# Side-chain variants of a helical minibinder against 30S ribosomal protein S3

The binder covered a long, mostly helical surface of its target, 30S ribosomal protein S3. This surface ran from small aliphatic residues, threonines and a glycine, through a middle rich in aromatic and hydrophobic side chains, to a tryptophan, a methionine and an aspartate at the far end. Two helices of the 88-residue minibinder lay along it.

Target sequence: MDYFIVFVTTVTGLYFHWWLYVRIKRWMDRDLALSLAGQDQARRDYMLERLDEARRQGVKRRDLPRWLERTAADYPAS

Starting binder: HHHEDEEERRKLKERLKAALEIAIEISNAVHAILTGLTSKEIYDFSAKRGNLKRAKEVVGVYLSIASILQIGMNSILTSALIKVKNLD

All structures and binding outcomes were estimated by computation, and none was measured. Each mutant was made from and compared with the baseline, meaning the best design up to that point.

## Y62V

Binder Tyr62, in helix 2, rested against Leu20 and Ile24 in the middle of the target surface. Y62V within this binding region was predicted to strongly disfavor binding. The mutant could not be placed reliably on the target and was dropped. Valine probably lacked the reach to cover the hydrophobic patch beneath the tyrosine ring.

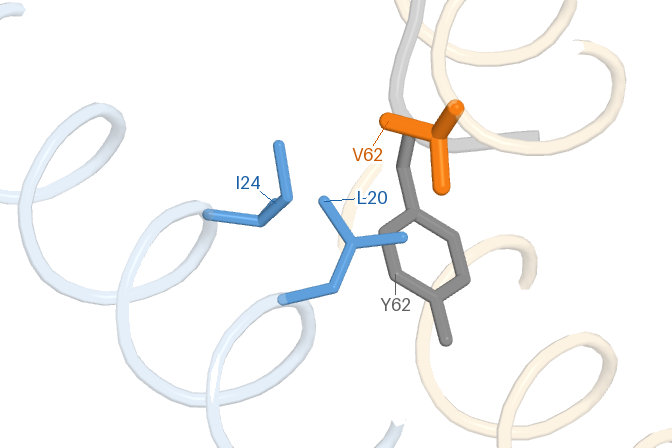
Y62V is shown with the old side chain in gray, the new one in orange, and target Leu20 and Ile24 in blue. The close-ups each come from a single predicted structure, whose polar contacts are dashed; the text follows the consensus of the predictions, so the two can differ.

## M73I

Met73, in binder helix 2, lay over target Thr12 and Gly13. In terms of predicted binding, the M73I mutant was essentially unchanged, and methionine was kept. Ile73 only grazed Gly13, and binder Ile22 lost target Met1, while binder Arg15 and Leu69 gained contact with target Asp2 and Phe16, respectively. These gains and losses may have cancelled.

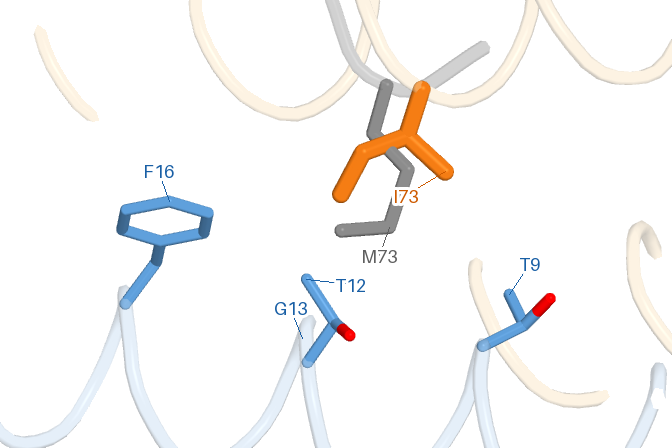
M73I is shown with target Thr9, Thr12, Gly13 and Phe16.

## L69H

Leu69, in binder helix 2, made only marginal contact with target Phe16 and Leu20. All told, the L69H mutant was predicted to bind more strongly, and it became the baseline. His69 settled against Phe16, and binder Leu20 reached target Ile5. Binder Ile22 lost target Met1, and binder His31 lost its hydrogen bond to target His17. The flat imidazole plausibly met the phenylalanine ring better than a branched aliphatic chain had.

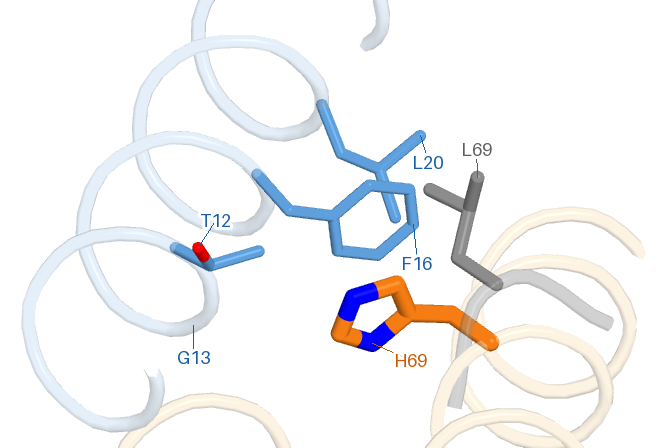
L69H is shown with target Thr12, Gly13, Phe16 and Leu20.

## R54W

R54W replaced an arginine in binder helix 2 that formed a salt bridge with target Asp31. Relative to the baseline, the predicted affinity was lowered, and arginine was retained. Trp54 leaned on target Met28 and Asp31 and hydrogen-bonded to the latter. A neutral indole apparently could not make up for the lost charge pairing, even with added packing.

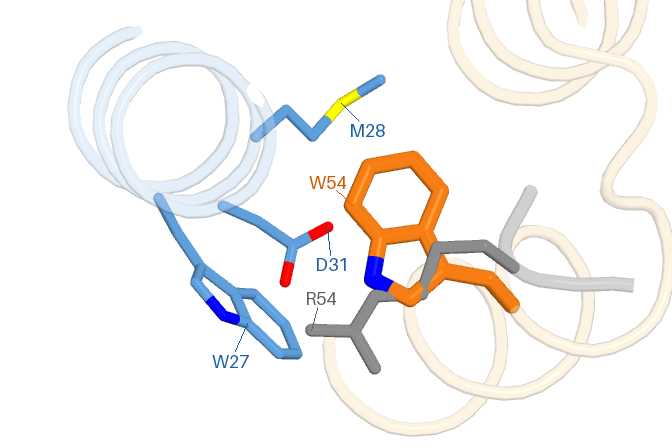
R54W is shown with target Trp27, Met28 and Asp31.

## S27G

Ser27, in binder helix 1, brushed target Thr9. S27G had a roughly neutral influence on modelled binding and was not carried forward. Gly27 made no consistent target contact. Elsewhere, binder Leu20 and Ala23 lost target Ile5 and Val6, respectively, while binder Arg49 gained target Pro65. The serine hydroxyl seemed to contribute little.

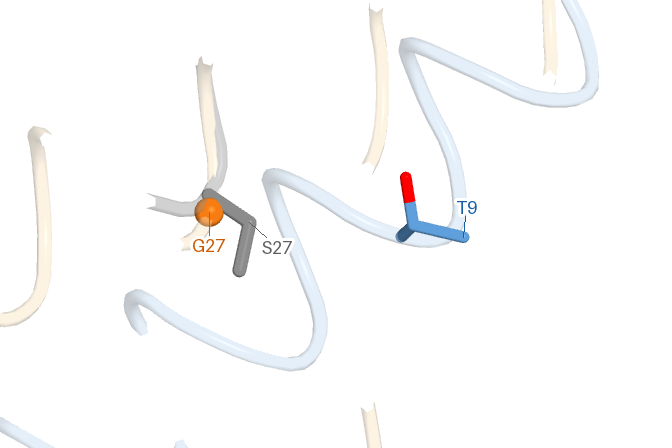
S27G is shown with target Thr9.

## K17A

Lys17, in binder helix 1, had no lasting contact with the target. Binding-wise, the K17A mutant was computed to be about the same, so the baseline stood. Ala17 also stayed clear of the target, which probably explained why removing a long, charged side chain mattered so little.

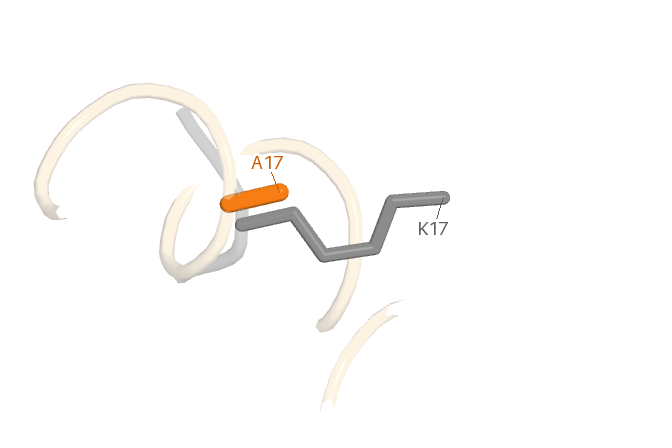
K17A is shown with no target residue near enough to be drawn.

## Y62L

Y62L put leucine in place of the binder tyrosine that covered target Leu20 and Ile24. Overall, this mutant was predicted to bind far more weakly and was discarded. As with valine, no dependable bound arrangement emerged. Leucine is hydrophobic and well suited to a helix, so the position likely needed something more particular to tyrosine, such as its length or broad aromatic face.

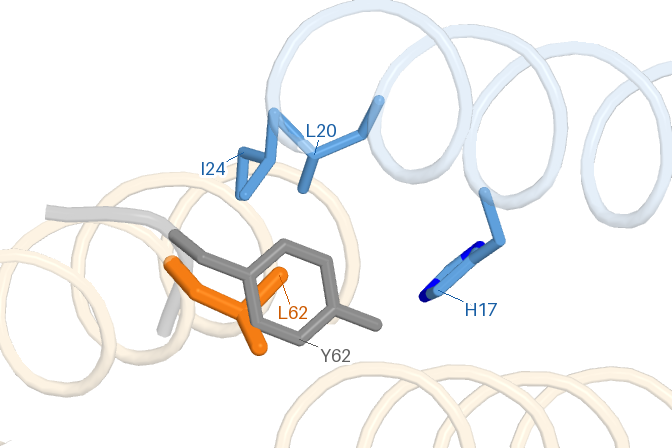
Y62L is shown with target His17, Leu20 and Ile24.

## A66N

A66N altered an alanine in binder helix 2 that lightly touched target Phe16, His17 and Leu20. Compared with the baseline, the expected affinity was greatly lowered, and alanine stayed. Asn66 pressed against target Leu20. A larger, polar amide beside this hydrophobic residue may have crowded the interface and shed water without gaining a hydrogen-bond partner.

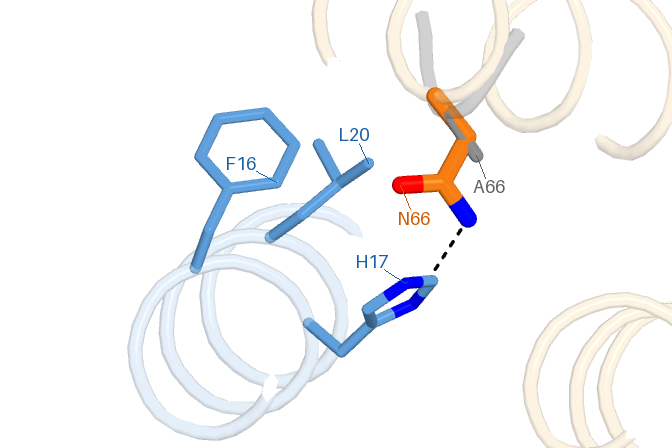
A66N is shown with target Phe16, His17 and Leu20.

## L12F

Leu12, early in binder helix 1, did not engage the target in any sustained way. L12F was close to neutral for predicted binding and was not adopted. Phe12 found no regular partner either, suggesting that the position lay too far outside the interface for extra hydrophobic surface to help.

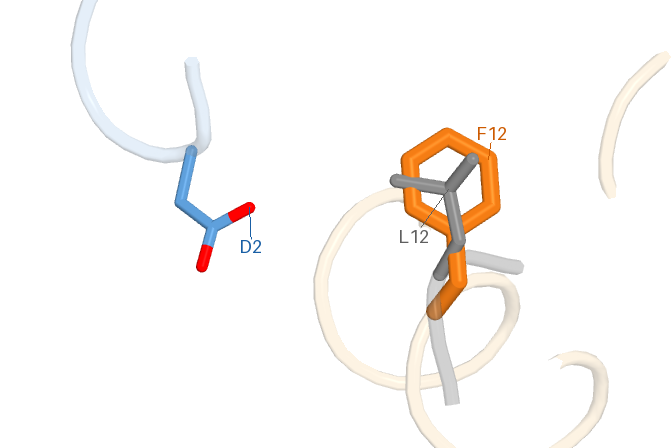
L12F is shown with target Asp2.

## H31N

In the baseline, His31 of binder helix 1 only skimmed target His17. As to computed binding, the H31N mutant was effectively unchanged, and histidine was kept. Asn31 both packed against His17 and hydrogen-bonded to it. The new bond may have repaid little more than the cost of separating the polar groups from water.

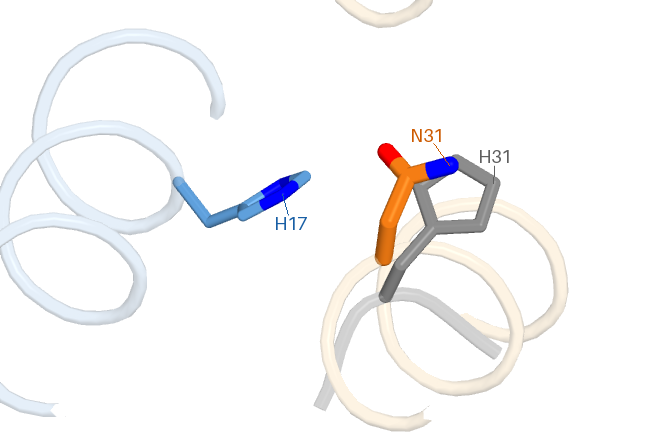
H31N is shown with target His17.

## A23Q

Ala23, in binder helix 1, sat against target Val6 and Thr9. On balance, the A23Q mutant was predicted to bind more weakly and was set aside. Gln23 kept both contacts and added a hydrogen bond to target Thr10. However, binder Leu20, Ile22 and Ile26 lost their respective contacts with target Ile5, Val6 and Thr10. The longer side chain probably disturbed the close fit of the neighboring helical turns.

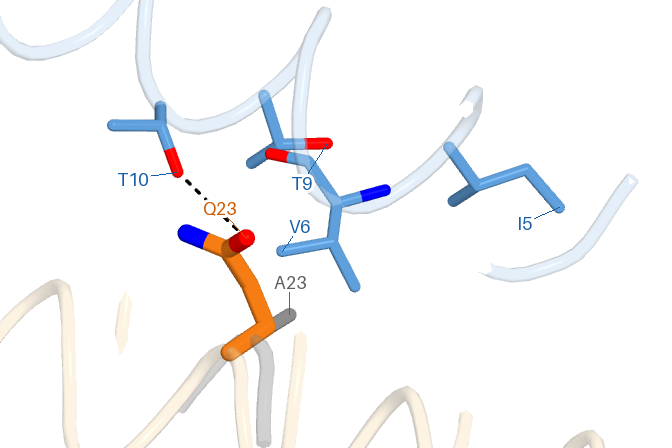
A23Q is shown with target Ile5, Val6, Thr9 and Thr10.

## H69I

H69I exchanged the binder histidine that lay against target Phe16. Relative to the baseline, the modelled affinity was lowered, so histidine remained. Ile69 contacted target Phe16 and Leu20. Binder Val30 and Met73 gained target Leu14 and Gly13, respectively, and binder His31 recovered its hydrogen bond to target His17. These added contacts did not explain the decline, although histidine's advantage over both leucine and isoleucine suggested a preference for its ring shape or polarity.

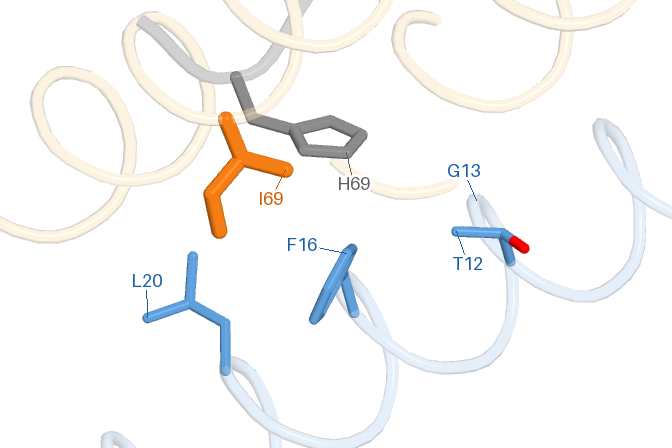
H69I is shown with target Thr12, Gly13, Phe16 and Leu20.

## V30Q

Val30, in binder helix 1, was in loose contact with target Gly13, Leu14 and His17. V30Q within this binding region was predicted to favor binding, and it joined L69H in the baseline. Gln30 lay across Gly13 and hydrogen-bonded to the backbone of target Thr10, while binder Ala23 lost target Val6. Glycine leaves the nearby helical backbone relatively exposed, and glutamine probably had the length and the polar tip to take advantage of this.

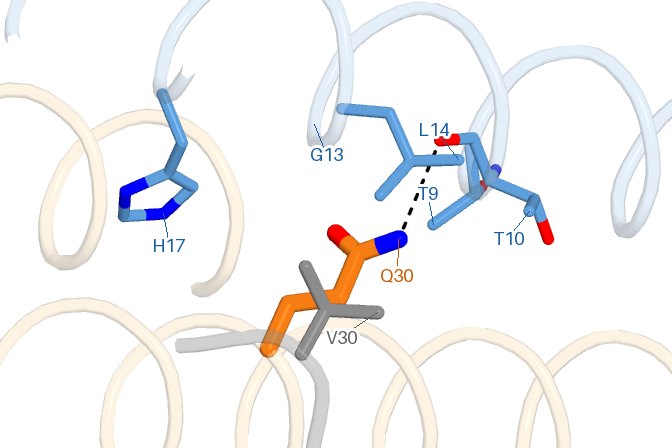
V30Q is shown with target Thr9, Thr10, Gly13, Leu14 and His17.

## L16A

Leu16, in binder helix 1, made glancing contact with target Asp2 and Ile5. In predicted binding, the L16A mutant was little changed, and leucine was retained. Ala16 no longer held any contact, whereas binder Ala23 regained target Val6 and binder Leu77 reached target Ile5. Other residues could apparently compensate at this edge of the interface.

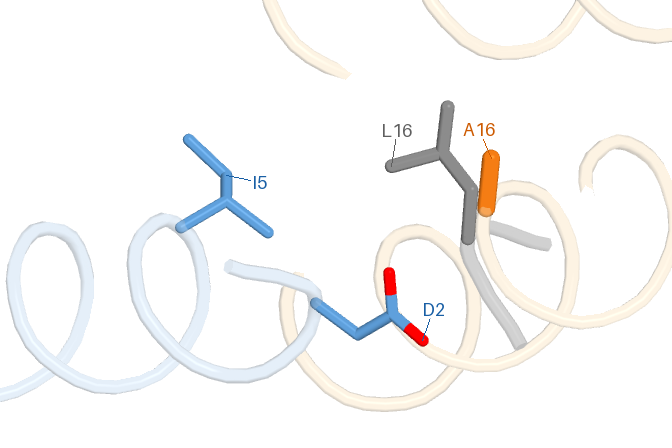
L16A is shown with target Asp2 and Ile5.

## A66I

Binder Ala66 now lay just within reach of target Phe16 and Leu20. All told, the A66I mutant was computed to bind more weakly and was not kept. Ile66 made fuller contact with target Phe16, His17 and Leu20. Since both larger residues tried here fared worse than alanine, space was probably limited, and polarity may have accounted for the heavier penalty with asparagine.

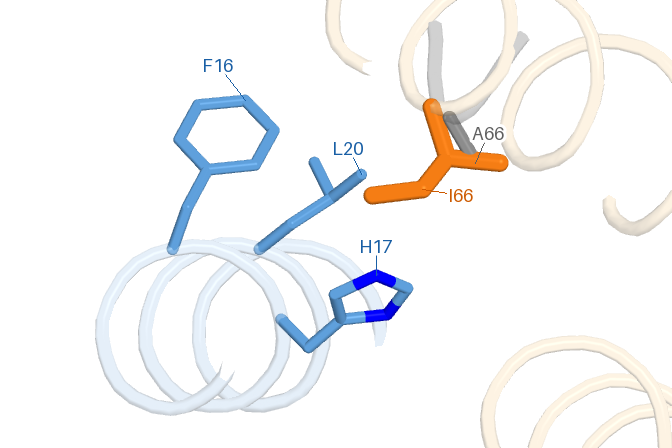
A66I is shown with target Phe16, His17 and Leu20.

## S46Y

S46Y replaced a serine in binder helix 1 that had no persistent target contact. Relative to the baseline, the predicted affinity was raised, and the edit was carried forward. Tyr46 packed against target Met28 and Asp31 and hydrogen-bonded to Asp31. Binder Ile26 lost its packing against target Thr10, and target Arg61 lost both its salt bridge with binder Glu41 and its contact with binder Phe45. Tyrosine likely spanned a gap that serine could not, offering a ring to the methionine and a hydroxyl to the aspartate.

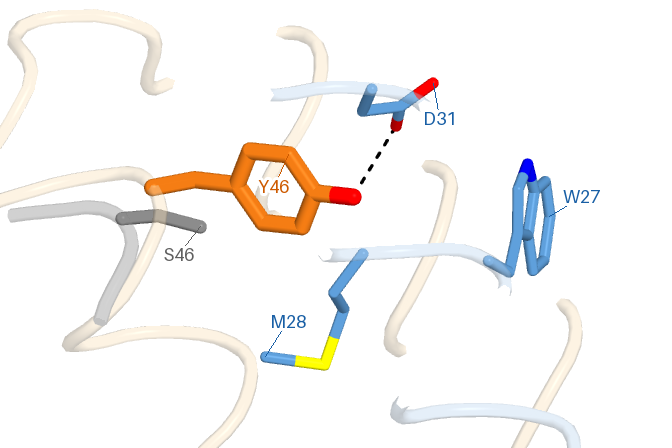
S46Y is shown with target Trp27, Met28 and Asp31.

## I26L

In the new baseline, Ile26 of binder helix 1 only brushed target Val6 and Thr10. I26L had a broadly neutral influence on expected binding and was not taken up. Leu26 grazed Val6 alone. Binder Ala23 and Met73 gained target Val6 and Thr9, respectively, and binder Arg15 lost its packing against target Asp2. This loosely engaged position seemed to accept either isomer.

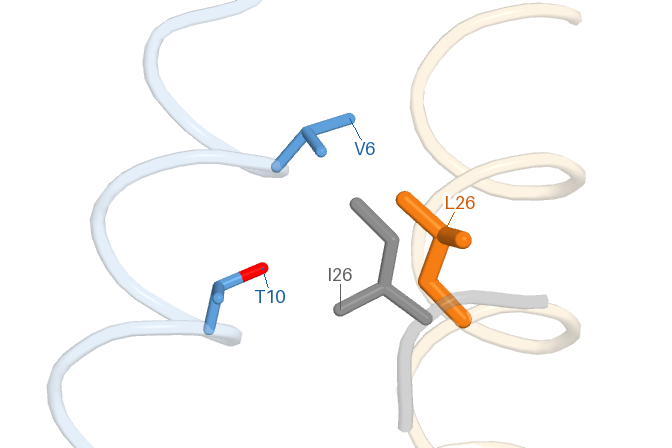
I26L is shown with target Val6 and Thr10.

## L34F

Leu34, in binder helix 1, rested on target His17. Binding-wise, the L34F mutant was predicted to be about the same, and the baseline stood. Phe34 kept His17 and added target Leu14, while binder Ile26 and Glu41 picked up target Thr10 and Lys25, respectively. There appeared to be room for the ring, but the contacts did not explain why it brought no benefit.

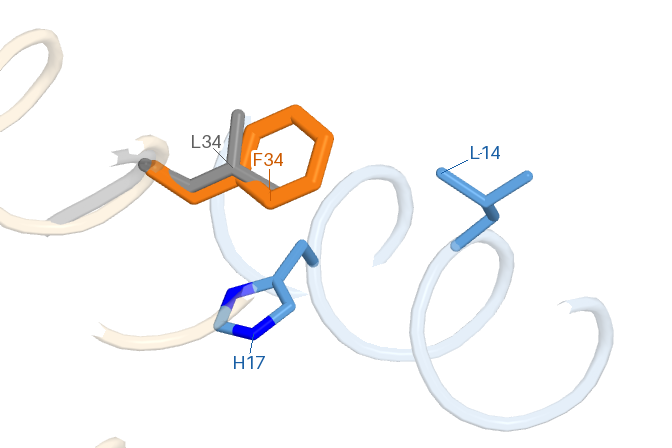
L34F is shown with target Leu14 and His17.

## L69H+V30Q+S46Y

The best design overall carried L69H+V30Q+S46Y. It was predicted to bind far better than the starting binder, and its interface was modelled with confidence.

Final binder: HHHEDEEERRKLKERLKAALEIAIEISNAQHAILTGLTSKEIYDFYAKRGNLKRAKEVVGVYLSIASIHQIGMNSILTSALIKVKNLD

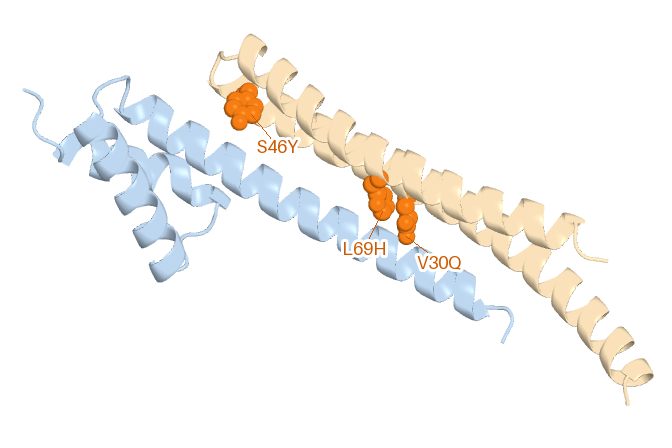
The whole final complex is shown with the target in pale blue, the binder in pale orange, and the side chains of L69H+V30Q+S46Y as orange spheres.

The predictions favored a binder with a ring at two central positions: Tyr62 over target Leu20 and Ile24, and His69 against target Phe16. They also favored long side chains with polar tips where a partner lay within reach. Binder Gln30 crossed target Gly13 and bonded to the backbone of target Thr10. Binder Tyr46 covered target Met28 and bonded to target Asp31, which also formed a salt bridge with binder Arg54.

Further packing surrounded these positions. Binder Ile42, Phe45 and Ile65 met target Ile24, Met28 and Leu20, respectively, binder Val58 and Val61 met target Trp27, and binder Thr38 and Glu41 met target Tyr21. None of these binder residues was varied, so their individual importance remained untested. The edits tried at binder positions 12, 16, 17, 26, 27, 31, 34 and 73 made little predicted difference.

The predictions disfavored aliphatic replacements for binder Tyr62 and His69, exchanging the charge of Arg54 for an indole, and enlarging Ala23 or Ala66, where alanine appeared to let the helices approach closely. Added contacts alone were a poor guide, since several neutral or unfavorable mutants gained them. The favored pattern was small side chains where the fit was already close, and rings or longer polar side chains where the target offered both room and matching chemistry.